Designing a minibinder against Helicobacter BioV

The target is the pimelyl-ACP methyl ester esterase BioV, from Helicobacter.

Target sequence: MVGRYFSGFGFQGEAWLFEWILKPCGLYDVAGFSYGAICALEYIYGQVKQGKRTQRLILIAPCMLAHKSQAFKNLQLKAYQQNPQAYMQAFFEKIGWNALLAQDPSLARYAHLGSLQDLQTLLNYHYDPQKLEFLCDQGVRLEVFIGLEDAIMDAKALCAFFRDYGCVWQFKGANHLLIKAKK

Starting binder: MEVPEKEEAKIELLIVLEELKEELGGDPDTMVELFDIMREVALEGDPEAIEEIIEALREFLREVKEERERQ

Modelled complex:
């Protein structure tokens, strides 16, 4: 049982999606999905700074979008502000969530509208190399899970960035949810 | 024939979206789908909301054109 899990943008209670990753985790492991990867990193950094026991940081399809232009970011924020429901429907389509909903509509209970401020954080967060190096120096093991067909994130850029700080698992054919499309 | 102010804003939005789509080569990864979504989002808004979206799209279009010219 993972000690702490942070949900992705637009989700609440969805950790079961990643049980195959989280099942071997223990009390001192921290995990985050997508936007939740940002939250997980900041959380475990604070824990280690306080001298609390930690073991692994698990990042599932982490969001890394700070390099996008200000115009791109402003466009996302204005669209979300004007109609957050329509924005999330499109987001859910791109990440592969709607395919799961088509098979089991009860999964809609895991959808949770995020705040505009959360979206601002997601778009602008810079993963601080000094924080990651500090975590490594303190013995925290970084494990990153990336789908190579992720429609939201540049999988190659994610791999190149995180490989200096820990283990990076790459999943051929997998989307943002780490699910392979049926053939 | 009189075109309402809101209808004029919608027409302008569609024009800007087509210009951006052409600049990006018609089928850029995530950008084409985002533009379709932006069209749906804006069409439910009042004229001021639609104009804000148009301004953001024109700013992005300028950036795309500048990036291409640097190559």

All structures and binding effects described here are predicted by computation, and none has been measured.

1. Q: Binder E63, in helix 3, hydrogen-bonds to target S69 and rests against target A71. After E63→Q, how well is the binder predicted to bind? A: Less well than before. The variant cannot be placed on the target with confidence. Glutamine has nearly the same shape but no charge, so the carboxylate may be the better partner for S69.

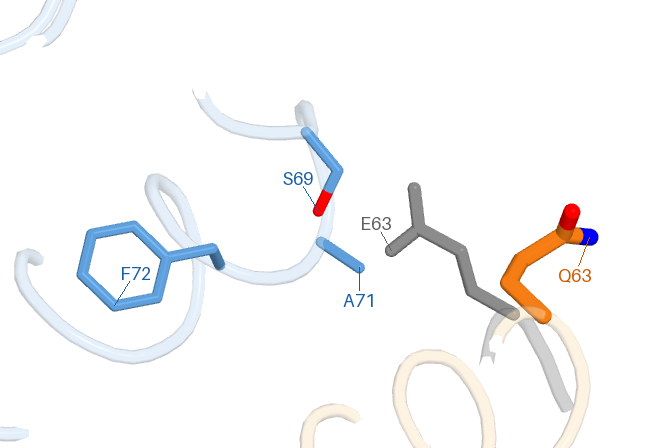
E63→Q overlaid on the earlier pose near target S69, A71 and F72, with the old side chain gray, the new one orange and target residues blue. Each close-up shows one of several predicted models, with close polar atoms joined by dashes; the discussion ignores those that don't recur across predictions.

2. Q: Binder F60, also in helix 3, lies against target A71 and F72. Does F60→L give a better, worse or equivalent binder? A: A roughly equivalent one, by prediction. Leucine may preserve enough hydrophobic surface, but the variant's pose is too uncertain to confirm this. The starting design remains the running best.

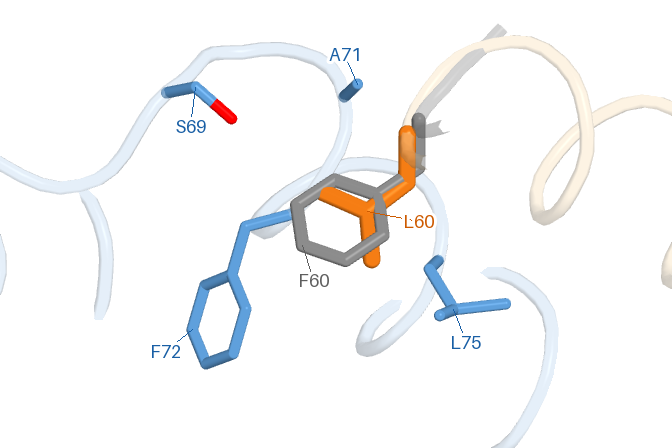
F60→L beside target S69, A71, F72 and L75.

3. Q: Binder M38, in helix 2, contacts target L75 and A79. Is M38→A a gain or a loss for binding? A: Seemingly a loss, as computed, and no reliable pose emerges. Replacing a long nonpolar side chain with a methyl group probably leaves a gap over this hydrophobic patch.

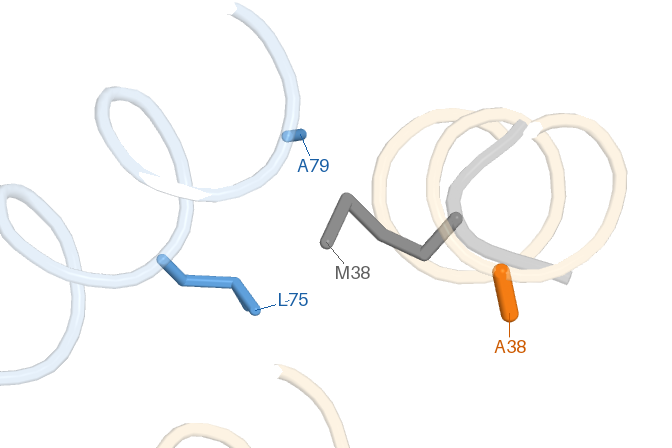
M38→A overlaid on the earlier pose, with target L75 and A79.

4. Q: Return to binder E63 and its contacts with target S69 and A71. Is E63→S a neutral change for binding? A: No, it is predicted to be detrimental, and the pose is again uncertain. Serine can hydrogen-bond, but it lacks both the charge and the reach of glutamate.

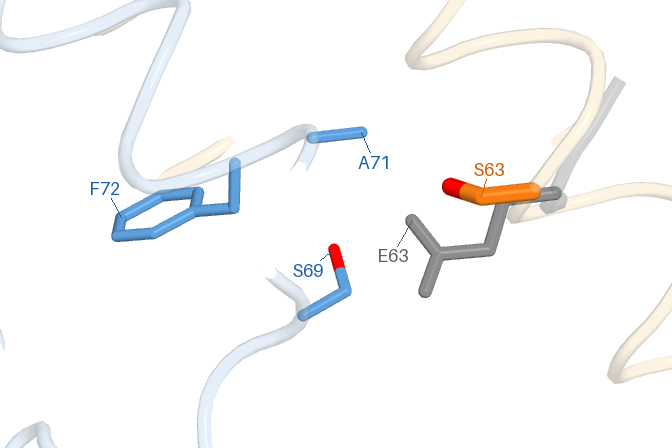
E63→S near target S69, A71 and F72.

5. Q: Binder M31, in helix 2, leans on target F72. Is binding impaired by M31→W? A: No, predicted binding is about preserved. The tryptophan finds no lasting target contact, and both the salt bridge from binder E33 to target K94 and the hydrogen bond from binder E44 to target N83 disappear. The contacts do not explain why these losses cost so little. The edit is not kept.

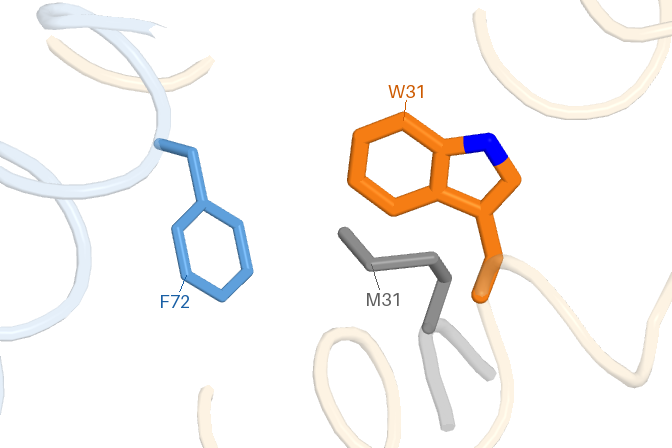
M31→W beside target F72.

6. Q: Binder D29, in helix 2, has no persistent contact with the target. Is D29→I a favourable change? A: It is computed to be neither favourable nor harmful, though the variant's placement is doubtful. Nothing shows the added hydrophobic surface finding a partner, and D29 stays.

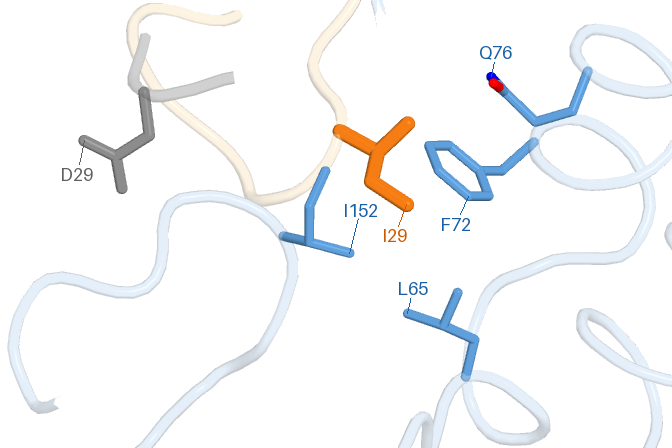
D29→I overlaid on the earlier pose, with target L65, F72, Q76 and I152.

7. Q: Binder E63 still bonds to target S69 and touches target A71. After E63→R, how well is the binder expected to bind? A: Probably less well, and there is no dependable pose. Arginine is long but carries the opposite charge. Glutamine, serine and arginine all remove the carboxylate, which suggests that this group is what suits the site.

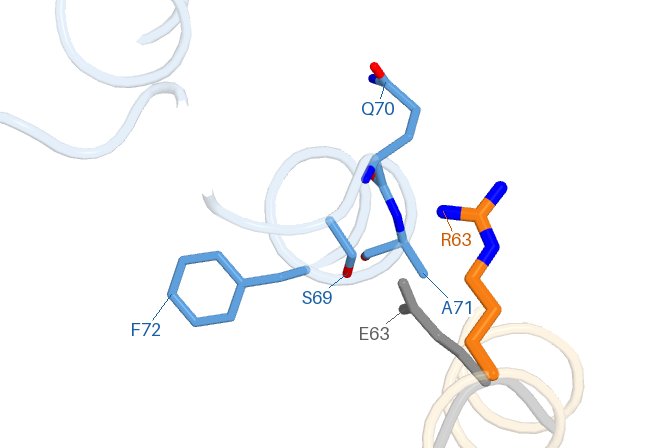
E63→R overlaid on the earlier pose, with target S69, Q70, A71 and F72.

8. Q: Binder L34, in helix 2, only grazes target Q76. Is the L34→F variant better, worse or equivalent? A: Equivalent in predicted binding. The ring settles against Q76, and binder I53 gains contact with target A79, while binder V41 loses target Q82. These changes may roughly cancel, and the running best is unchanged.

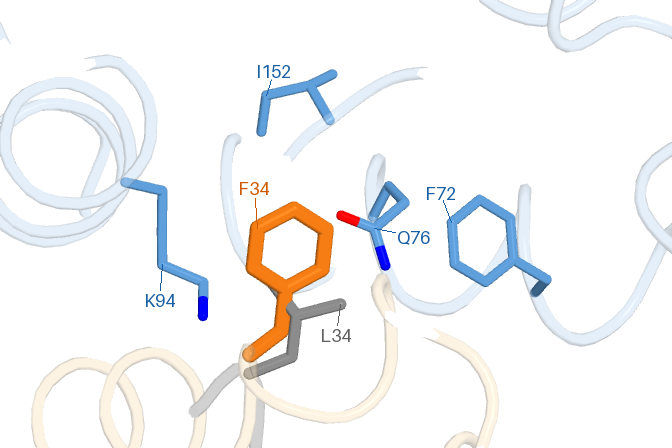
L34→F among target F72, Q76, K94 and I152.

9. Q: Binder E44, in helix 2, hydrogen-bonds to target N83. Is E44→D a gain or a loss? A: Seemingly neither, as modelled. The shorter aspartate no longer holds on to the target. Binder I37 also loses target A90, and binder V41 loses target Q82. The N83 bond appears dispensable, perhaps because water can readily replace it. E44 stays.

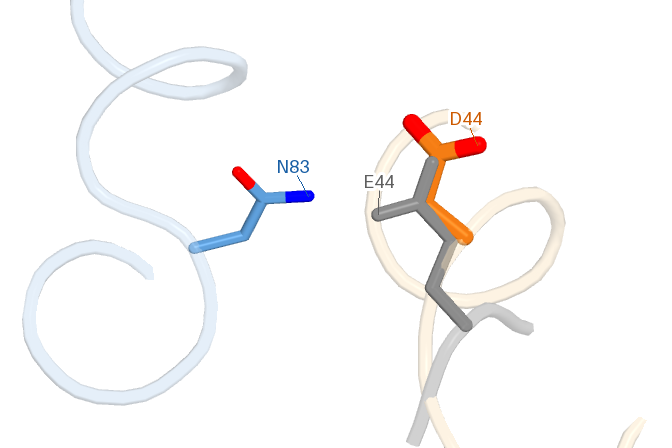
E44→D beside target N83.

10. Q: Binder L57, in helix 3, sits against target L75. Is L57→I neutral as far as binding goes? A: Yes, it is predicted to be neutral. Isoleucine keeps the L75 contact, so similar nonpolar bulk seems to serve despite the different branching. The edit is not carried forward.

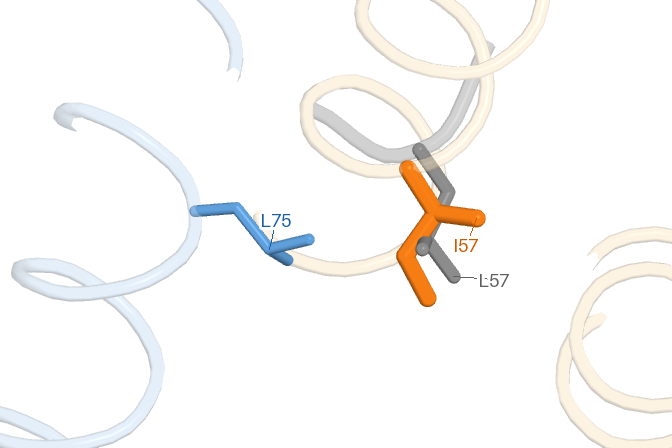
L57→I beside target L75.

11. Q: Binder E33, in helix 2, forms a salt bridge with target K94. Is binding impaired by E33→N? A: Not at all; predicted binding is enhanced. Asparagine only brushes target A90 and K94, so its contacts do not account for the gain. An exposed salt bridge can be worth little, because both charges must give up some water to form it. This variant becomes the running best.

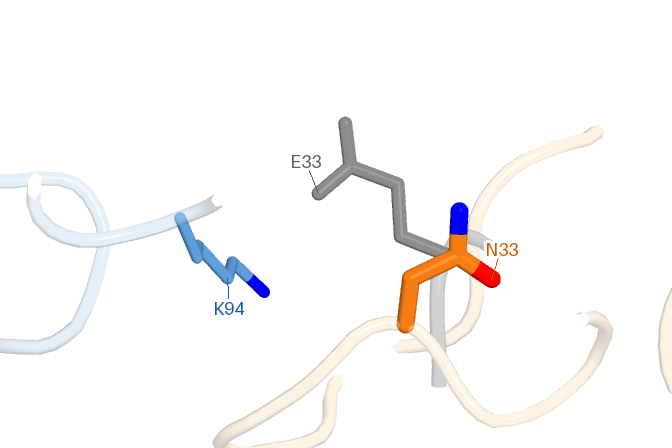
E33→N beside target K94.

12. Q: In the running best, which now carries N33, binder L34 contacts target L75. Is L34→Y a favourable change? A: Yes, the prediction is far better. Tyrosine nestles against target F72, Q76 and I152 and hydrogen-bonds to the backbone of I152. The pose shifts, and binder T30 now meets target loop residues A151, I152 and M153, while binder E40 loses target A86 and binder F60 loses target L75. The hydroxyl plausibly anchors the ring to that loop. Phenylalanine, which lacks it, brought no predicted gain, although it was tried before E33→N and so is an imperfect comparison. The running best now carries N33 and Y34.

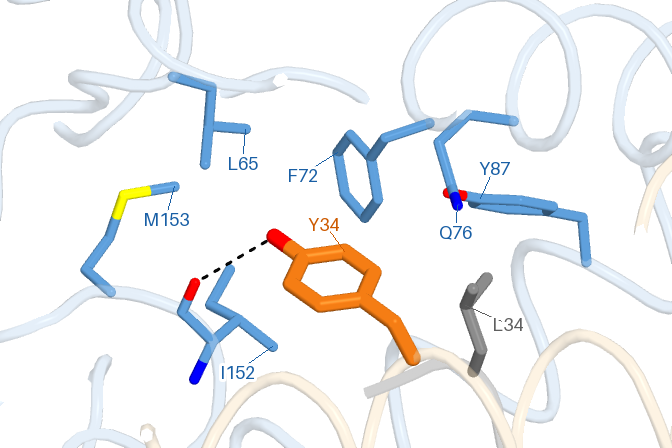
L34→Y with the old binder overlaid on the new pose, among target L65, F72, Q76, Y87, I152 and M153.

13. Q: Binder A42, in helix 2, makes only glancing contact with target Q82. After A42→N, how well is the binder predicted to bind? A: Far less well, with no trustworthy pose. Asparagine is larger, polar and less inclined to form a helix than alanine, so it may crowd this spot or unsettle helix 2. A42 stays.

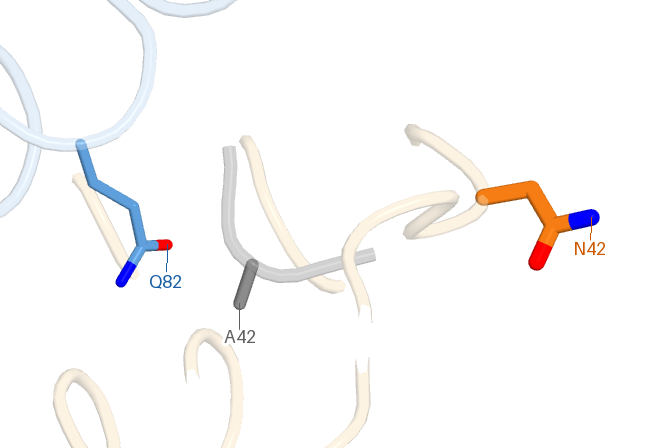
A42→N overlaid on the earlier pose, with target Q82.

14. Q: In the running best, binder V41 fits against target A79, A86 and Y87. Does V41→A give a better, worse or equivalent binder? A: A worse one, by prediction. The pose shifts and the alanine meets target Q82 instead. Binder T30 leaves target A151, I152 and M153 and forms a backbone hydrogen bond with target K94, while binder M31 reaches target F91 and L122. Valine's bulk probably helps seat helix 2 where it can engage the loop, and V41 is retained.

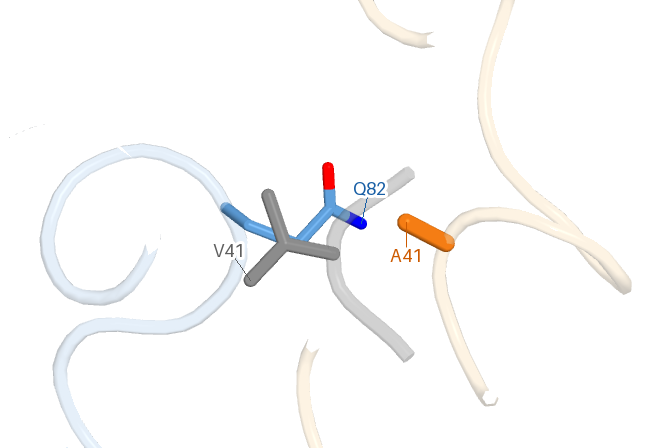
V41→A with the old binder overlaid on the new pose, beside target Q82.

15. Q: Binder T30, in helix 2, rests on target A151, I152 and M153. Is T30→V a gain or a loss? A: Seemingly a wash, as computed. Valine has nearly the same shape and keeps the same partners, so fit appears to matter more here than threonine's hydroxyl. The running best keeps T30.

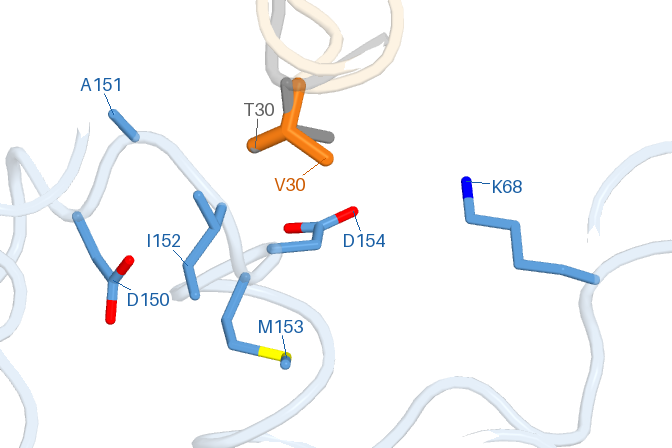
T30→V beside target K68, D150, A151, I152, M153 and D154.

The best design overall carries E33→N and L34→Y. It is predicted to bind far better than the starting design, and its interface is modelled with confidence.

Final binder: MEVPEKEEAKIELLIVLEELKEELGGDPDTMVNYFDIMREVALEGDPEAIEEIIEALREFLREVKEERERQ

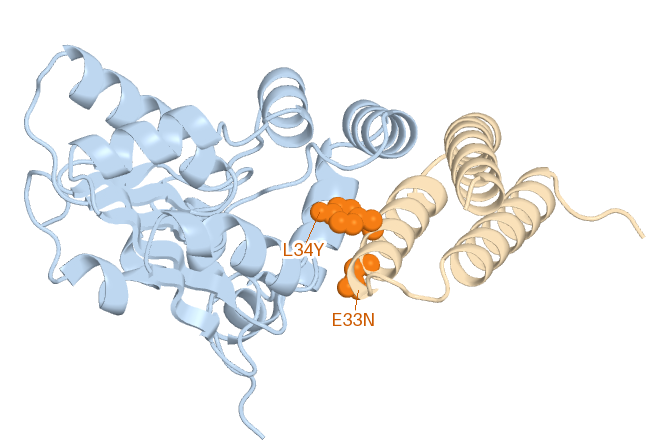
The final complex, with the target pale blue, the binder pale orange and the side chains changed by E33→N and L34→Y as orange spheres.

What does this target want from a binder? The predictions favour nonpolar coverage of its helical face, from A71 to F91. Binder I37, M38 and V41 supply this from helix 2, and I53, A56, L57 and F60 from helix 3. Positions 38 and 41 appear to need more bulk than alanine offers, while 57 accepts either leucine or isoleucine.

The largest predicted gain comes from tyrosine at binder position 34, which reaches the backbone of target I152. Nearby, a small branched side chain at 30, threonine or valine, fits the same target loop. Asparagine is favoured over glutamate at 33. In the final model it hydrogen-bonds to target K94 and the backbone of target A151, while binder D36 provides a salt bridge to K94.

The predictions also favour keeping glutamate at binder position 63, facing target S69, and alanine at 42. They weigh against removing the carboxylate at 63, trimming 38 or 41 to alanine and, most strongly, placing asparagine at 42.